# Designing a nanobody against ribosomal protein L7Ae

The target is 50S ribosomal protein L7Ae from Candidatus Woesearchaeota.

Target sequence: MVGKEISKEMVDKVLEAIEIAKTTGKIKKGTNETTKAVERGTAKLVAVAKDASPPEIVMHIPLLSEEKGILCVEIPSKEALGASAGIDVPTASVAIVQEGEAKKLIKEIVEKNKPAKKEEAQKEEAQKEEKKTE

Starting nanobody, numbered sequentially rather than by an antibody scheme: DVQLVESGGGLVQPGGSLRLSCAASGFVSGLEFMGWFRQAPGKEREFIGAIIVDIGFTFYAVSEKGRFTISRDNSKNTLYLQMNSLRPEDTAVYYCAAWRENEGYGVTEYYWGQGTLVTVSS

In silico complex, binder last:
Amino acid sequence: MVGKEISKEMVDKVLEAIEIAKTTGKIKKGTNETTKAVERGTAKLVAVAKDASPPEIVMHIPLLSEEKGILCVEIPSKEALGASAGIDVPTASVAIVQEGEAKKLIKEIVEKNKPAKKEEAQKEEAQKEEKKTE
Amino acid sequence: DVQLVESGGGLVQPGGSLRLSCAASGFVSGLEFMGWFRQAPGKEREFIGAIIVDIGFTFYAVSEKGRFTISRDNSKNTLYLQMNSLRPEDTAVYYCAAWRENEGYGVTEYYWGQGTLVTVSS
Repeated sequence: MVGKEISKEMVDKVLEAIEIAKTTGKIKKGTNETTKAVERGTAKLVAVAKDASPPEIVMHIPLLSEEKGILCVEIPSKEALGASAGIDVPTASVAIVQEGEAKKLIKEIVEKNKPAKKEEAQKEEAQKEEKKTE
Repeated sequence: DVQLVESGGGLVQPGGSLRLSCAASGFVSGLEFMGWFRQAPGKEREFIGAIIVDIGFTFYAVSEKGRFTISRDNSKNTLYLQMNSLRPEDTAVYYCAAWRENEGYGVTEYYWGQGTLVTVSS
């Protein structure tokens, strides 16, 4: 388990957000750069490949992300993750550090897949969200 | 090319402690991770833990159980493994490893030392 399991629709939105942020914002590719972005608190969203090999290279990322309050999601394929980051080879992890034009999309992804440590903001936002969804 | 030389292995009694060293030399610029593995006779290689060279962040395999501590001397490019409360099942050849993610992302090649034998026996 390398990140939060999410629906196929959300996987596609995460991959789209990475692609947009690559072009209009800033992303980090690979395990070392992703880890540094999480540790420094600059990552806005983290994606990790379910099929990363060997798994030792990514096993720390979801734990560190949760500690930092950063959403870390599981992507089924390192090939798909690499393609979204604009590279011809698989990658085990990607961090979005500047959203660029993906800001609304990233906000949607994060809101729908809230980290457990964001509960204190829930009561105010839940009241607003209930109004919007009706 | 990176060369890794382990030292500090030997015979130790159960409950004892041992500190392994791994000196890195050669083309060490750009190394991203250094870590320790071990292989007991008849078993597969087992990951112990690693340090991210750039930021000093350490992480360990779940099975480690808090008896082992990894540290690094930045000035000497030397990695350490402090092993406490040793048991006969810790008997293995201990390997230092280093790796980096190349432009090929997600797949890395390891650089390995020759290993140092640790024997835990009364």

Every structure and outcome here is a computational prediction, and none is a laboratory measurement.

## 1. Tyr105Thr

The binder's Tyr105, in CDR3, rests against target Ile87 and Val89. What happens when a small threonine replaces its ring?

Result: The candidate comes out far ahead in the prediction and becomes the incumbent, the design on which further mutations are made. Thr105 only grazes target Val89. Binder Ile52 moves from target Thr35 to His60, binder Phe57 and Trp99 reach target Leu63 and Glu56 respectively, and binder Asp54 loses its salt bridge to target Lys36. Removing the ring may let the nanobody settle better elsewhere.

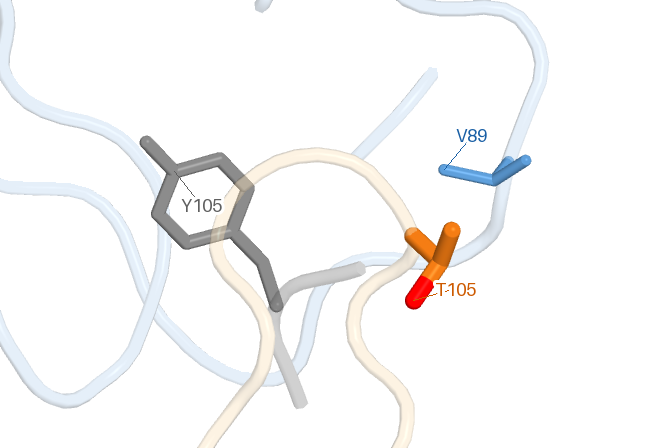
Tyr105Thr near target Val89, with the old binder overlaid on the new pose, the old side chain gray, the new one orange and the target blue. These views use one predicted model apiece and draw its polar contacts as dashes; only those that persist from model to model count as bonds in the text.

## 2. Trp99Phe/Glu103Val/Thr105Arg

In CDR3, Trp99 contacts target Glu56, Glu103 lies near the like-charged target Glu33, and Thr105 brushes target Val89. How do a smaller ring, a neutral valine and a positive arginine fare together?

Result: The trio is predicted to stabilize the complex and is kept. Phe99 meets target Ile57, Val103 lies against target Lys29 and Gly30, and Arg105 still just brushes Val89. Binder Phe33 trades target His60 for Glu56 and Ile57. Relief of charge repulsion is plausible, but no single mutation can take the credit.

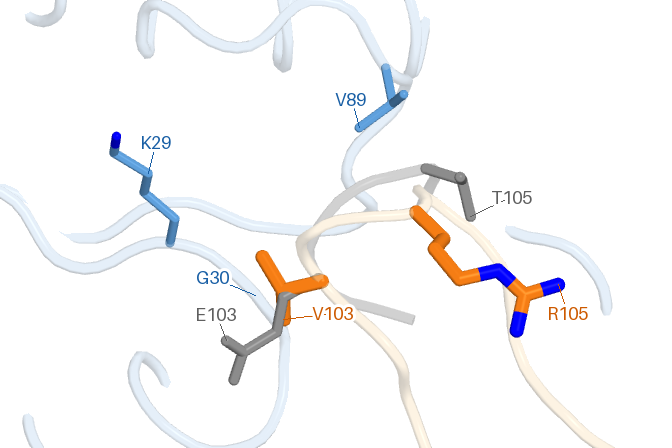
Glu103Val and Thr105Arg with target Lys29, Gly30 and Val89, the old binder overlaid on the new pose.

## 3. Asn102Asp

Asn102 in CDR3 has no lasting contact with the target. Does turning its amide into an acid matter?

Result: Asn102Asp comes out ahead in the prediction and is carried forward. The aspartate finds no consistent partner either, so contacts do not explain the gain.

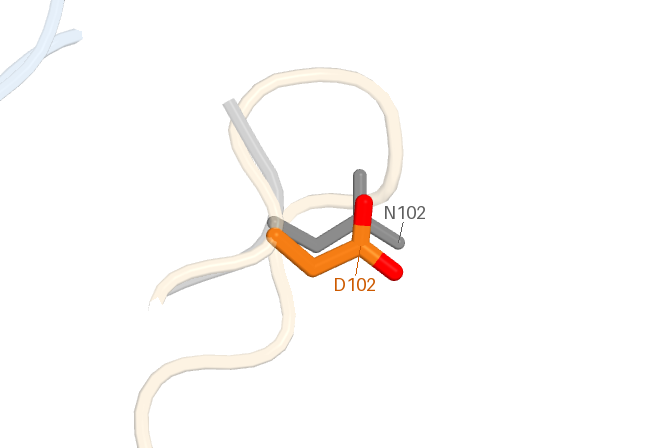
Asn102Asp, with no target residue close enough to draw.

## 4. Phe33Ile

Phe33 in CDR1 lies against target Glu56 and Ile57. How does a branched aliphatic side chain compare with the ring?

Result: Isoleucine is predicted to destabilize the complex, so Phe33 stays. Ile33 keeps target Ile57 but loses Glu56, suggesting that the broader ring covers this helical surface better.

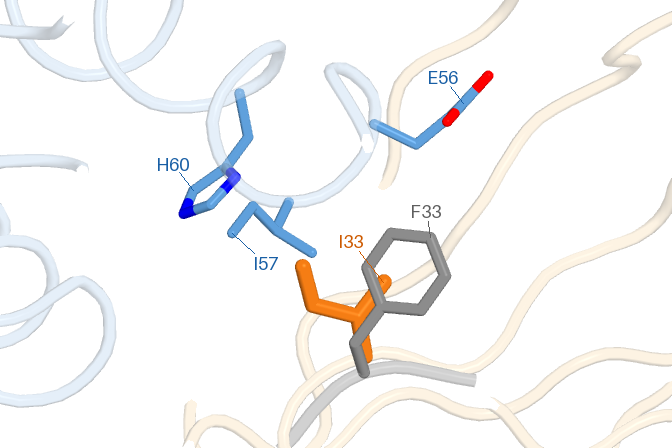
Phe33Ile with target Glu56, Ile57 and His60.

## 5. Phe57Val

Phe57 in CDR2 covers His60, Leu63 and Leu64 on a target helix. What follows from shrinking it to valine?

Result: This candidate falls behind in the prediction and is dropped. Val57 contacts target Glu39 instead, and the pose shifts, with binder Phe33 and Phe47 leaving target Glu56 for His60. The ring probably helps position the nanobody by filling a largely hydrophobic patch.

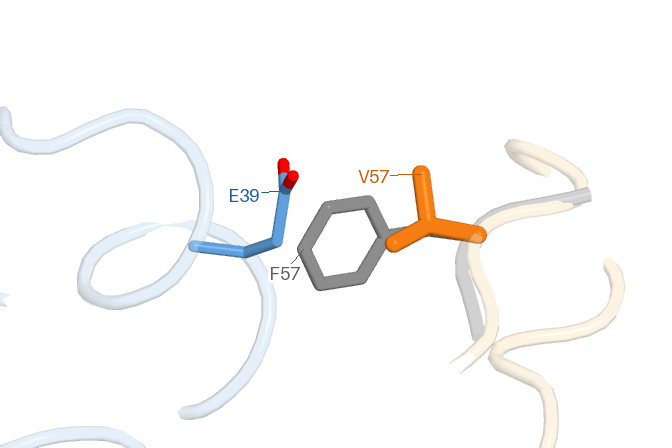
Phe57Val near target Glu39, with the old binder overlaid on the new pose.

## 6. Phe99Ala

Phe99 in CDR3 touches target Pro54 and Ile57. What if only a methyl group remains?

Result: The mutation is predicted to stabilize the complex and joins the incumbent. Ala99 scarcely reaches target Ile57, while binder Glu101 gains contact with target Asn32. Less bulk here may let CDR3 seat better, outweighing the ring's own contacts.

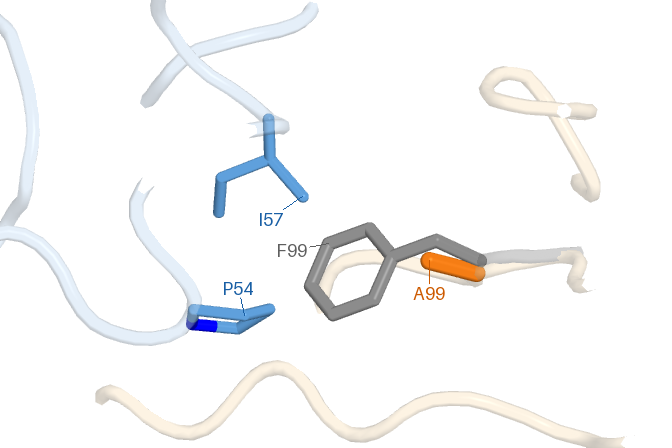
Phe99Ala with target Pro54 and Ile57.

## 7. Arg105Leu

The binder's Arg105 makes only glancing contact with target Val89. How does a hydrophobic leucine do beside that valine?

Result: Leucine comes out behind in the prediction, and arginine remains. Leu105 merely skims target Val89 and Pro90, while binder Glu101 loses its packing against target Gly30 and Thr31 and its hydrogen bond to the Thr31 backbone. As with the original tyrosine, hydrophobic bulk here may disturb the fit elsewhere.

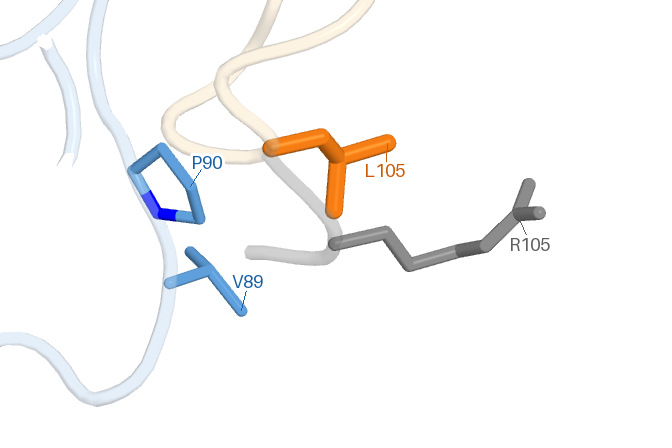
Arg105Leu with target Val89 and Pro90.

## 8. Glu32Asp

Glu32 in CDR1 sits against target Asn32. What does shortening it, while keeping its charge, do?

Result: The prediction is about level, and the incumbent keeps Glu32. Asp32 holds the contact and adds a hydrogen bond to target Asn32. That bond may simply replace one to water, bringing little net gain.

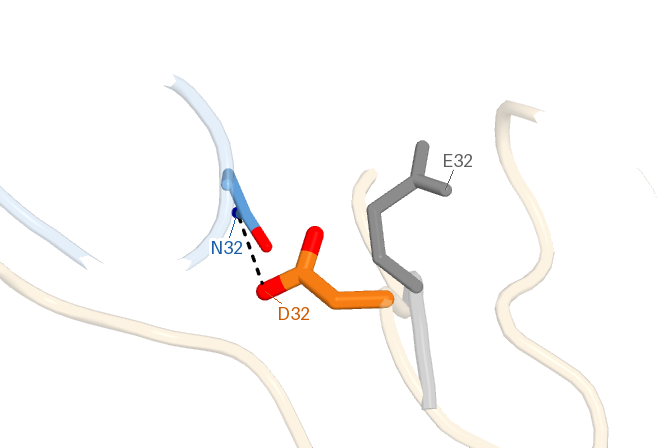
Glu32Asp beside target Asn32.

## 9. Ile55Phe

Ile55 in CDR2 nestles against Thr35 and Glu39 on a target helix. How is a larger, aromatic side chain received?

Result: Phenylalanine is predicted to destabilize the complex greatly and is rejected. Phe55 retains target Thr35 but exchanges Glu39 for Lys36. The flat ring probably matches this surface less well than isoleucine does.

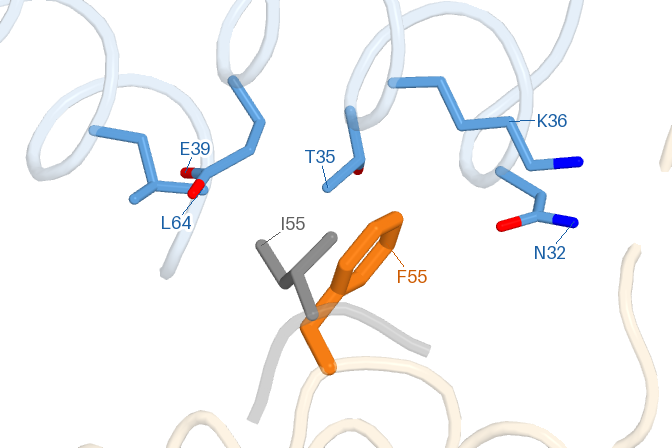
Ile55Phe with target Asn32, Thr35, Lys36, Glu39 and Leu64.

## 10. Ile52Val

Ile52 in CDR2 leans on target His60. What is the effect of trimming one carbon?

Result: The trim puts the candidate behind in the prediction, so Ile52 stays. Val52 still touches His60, but binder Glu101 loses its packing against target Asn32. The extra carbon may help seat the binder, although the link is indirect.

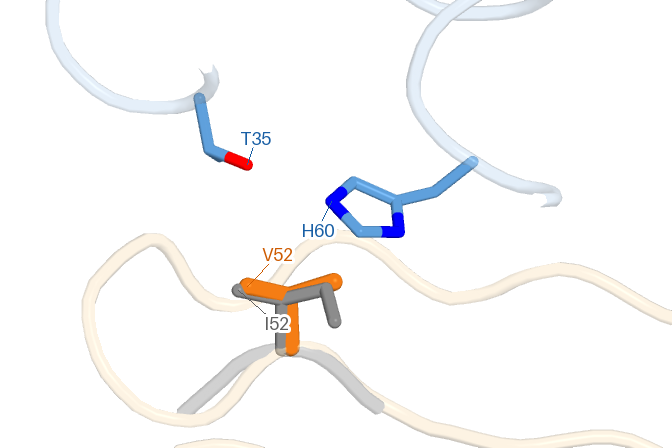
Ile52Val with target Thr35 and His60.

## 11. Ile55Val

The binder's Ile55 still lies against target Thr35 and Glu39. What if it becomes smaller this time?

Result: Valine comes out far behind in the prediction and is discarded. It keeps both contacts and adds target Lys36, yet binder Phe57 loses target Leu63, and binder Glu101 loses its hydrogen bond to the target's Thr31 backbone. With both a larger and a smaller replacement faring badly, this position seems to need isoleucine's particular shape.

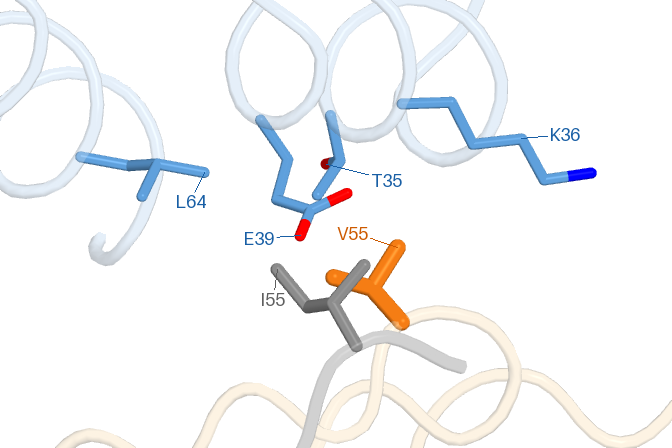
Ile55Val with target Thr35, Lys36, Glu39 and Leu64.

## 12. Gly106Trp

Gly106 in CDR3 lightly brushes the target's loop residues Val89 and Pro90. What does the largest side chain do here?

Result: Tryptophan is predicted to destabilize the complex, and glycine stays. Trp106 only grazes target Ser53, Pro90 and Ala92. Binder Tyr110 gains packing against target Glu56, but binder Thr108 loses target Ile57. The ring apparently finds no pocket to repay the loss of glycine's flexibility.

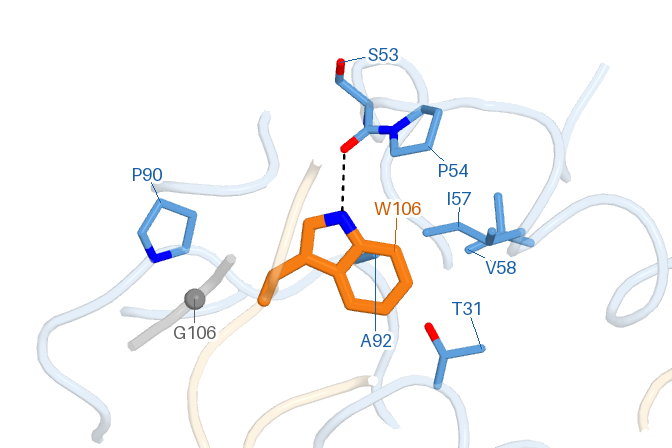
Gly106Trp among target residues including Ser53, Ile57, Pro90 and Ala92.

## 13. Phe59Val

Phe59 in CDR2 presses against target Met59 and His60. How does valine perform in its place?

Result: A large destabilization of the complex is predicted, so the incumbent stands. Val59 touches target Leu63 instead. Hydrogen bonds also disappear between binder Glu101 and the target's Asn32 backbone, and between binder Tyr110 and target Glu56. The ring likely supports a fit on which those CDR3 bonds depend.

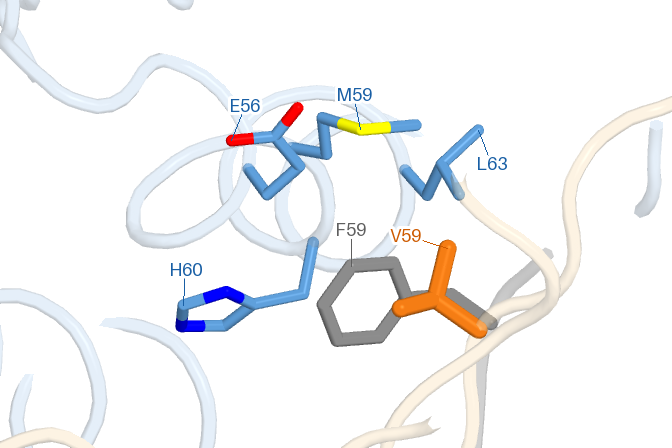
Phe59Val with target Glu56, Met59, His60 and Leu63.

## 14. Glu32Tyr/Arg105Asn/Tyr110His

Binder Glu32 contacts target Asn32, and binder Arg105 skims target Val89. Tyr110 in CDR3 covers target Pro54 and Ile57 and hydrogen-bonds to Glu56. What comes of changing all three?

Result: The combination lands far behind in the prediction, and none of it is kept. Tyr32 meets target Thr31 and Asn32 and hydrogen-bonds to the Ile57 backbone, while Asn105 has no regular partner. His110 retains target Pro54 and Ile57 without the bond to Glu56. That loss may contribute, but the mutations' effects cannot be separated.

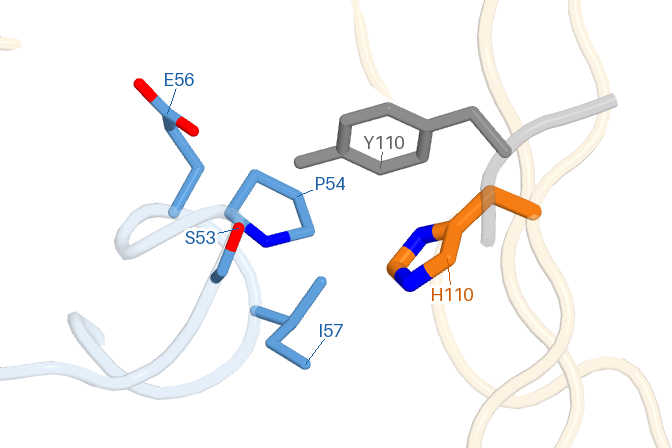
Tyr110His with target Ser53, Pro54, Glu56 and Ile57.

## 15. Gly104Glu

Gly104 in CDR3 is just within reach of target Val89. What happens when it acquires an acidic side chain?

Result: Gly104Glu is predicted to destabilize the complex and is set aside. Contact with Val89 stays faint. Binder Glu101 gains a hydrogen bond to target Thr31 but loses packing against Asn32, and binder Tyr110 loses its bond to target Glu56. Glycine may permit a loop shape that glutamate disfavors.

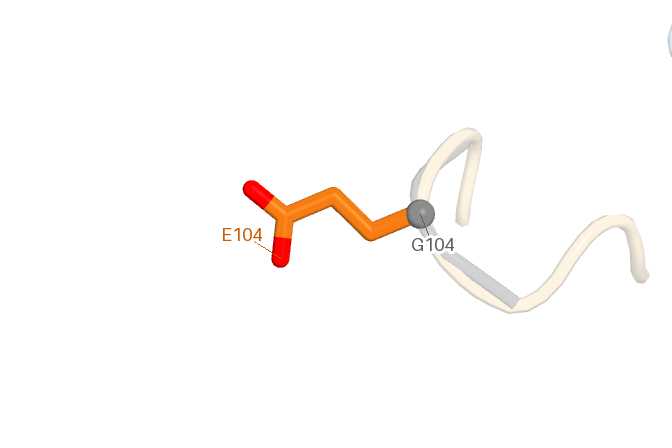
Gly104Glu, with no target residue near enough to draw.

## 16. Thr108Arg

Thr108 in CDR3 tucks against target Pro54 and Ile57. How does a long, positive arginine fare there?

Result: Arginine comes out far behind in the prediction, leaving Thr108 in place. Arg108 keeps target Ile57 and forms a backbone-to-backbone hydrogen bond with target Ser53, but loses Pro54. This nonpolar patch probably suits a compact side chain better than a long, charged one.

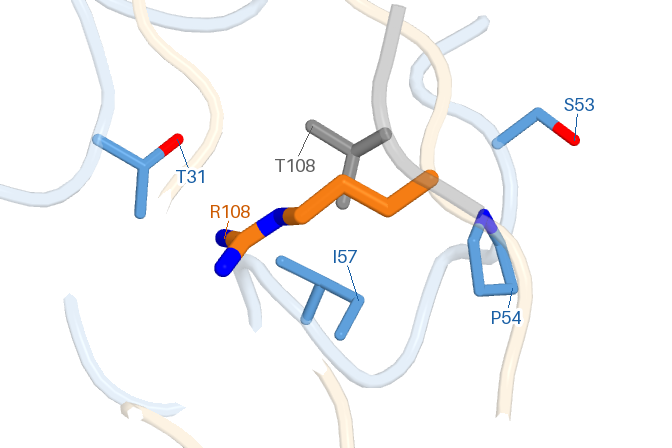
Thr108Arg with target Thr31, Ser53, Pro54 and Ile57.

## 17. Glu32Thr

Binder Glu32 remains against target Asn32. What about a short, uncharged threonine?

Result: The change is predicted to destabilize the complex and is not adopted. Thr32 still contacts Asn32. Binder Asp54 regains its salt bridge to target Lys36, while binder Phe57 loses target Leu63. Since aspartate is tolerated, negative charge may matter at this position, though the local contacts do not show why.

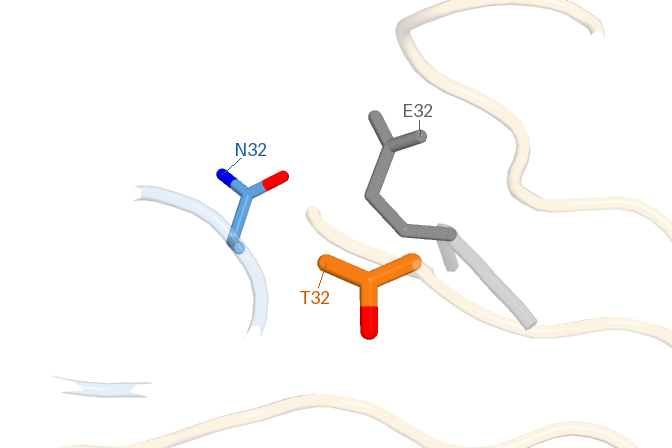
Glu32Thr beside target Asn32.

## The resulting design

The best design overall is candidate 6, which carries Trp99Ala/Asn102Asp/Glu103Val/Tyr105Arg relative to the start, all in CDR3. It comes out far ahead of the starting nanobody in the prediction, and its interface is modelled with confidence.

Final sequence: DVQLVESGGGLVQPGGSLRLSCAASGFVSGLEFMGWFRQAPGKEREFIGAIIVDIGFTFYAVSEKGRFTISRDNSKNTLYLQMNSLRPEDTAVYYCAAAREDVGRGVTEYYWGQGTLVTVSS

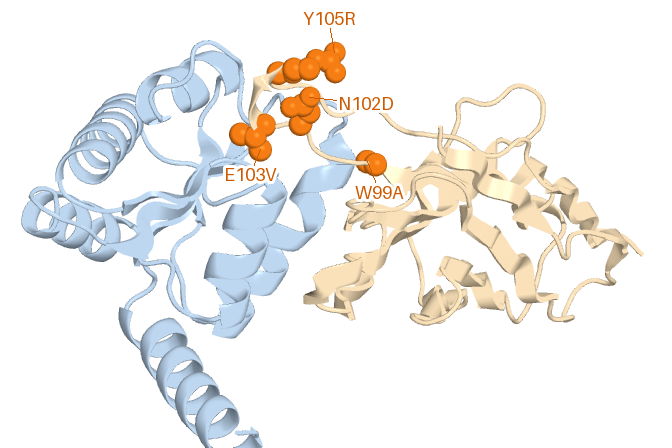
The final complex, with the target pale blue, the binder pale orange and the side chains that differ from the start as orange spheres.

## What this target wants from a binder

The predictions favor an aromatic, hydrophobic face over the target's helical stretch from Glu56 to Leu64. Binder Phe33, Phe57 and Phe59 each do better than the smaller replacement tried, and framework Phe37 and Phe47 add contacts, though neither is tested. Isoleucine is preferred at binder position 52, against target His60, and especially at 55, against target Thr35 and Glu39.

In CDR3, the favored design has Glu101 hydrogen-bonded to the backbone of target Thr31 and Asn32. A compact Thr108 and an aromatic Tyr110 cover target Pro54 and Ile57, with the tyrosine also bonding to target Glu56. The predictions further favor a binder with alanine at 99, aspartate at 102, glycines at 104 and 106, and an acid at 32. Its Val103 and Arg105 arrive in a group, so their individual share of that gain is uncertain.

The predictions argue against shrinking the binder's hydrophobic CDR1 and CDR2 contacts, enlarging position 55, placing hydrophobic bulk at 99, 105 or 106, or putting a long, charged side chain at 104 or 108. An added hydrogen bond or salt bridge does not ensure a predicted gain, particularly when existing packing is lost along the way.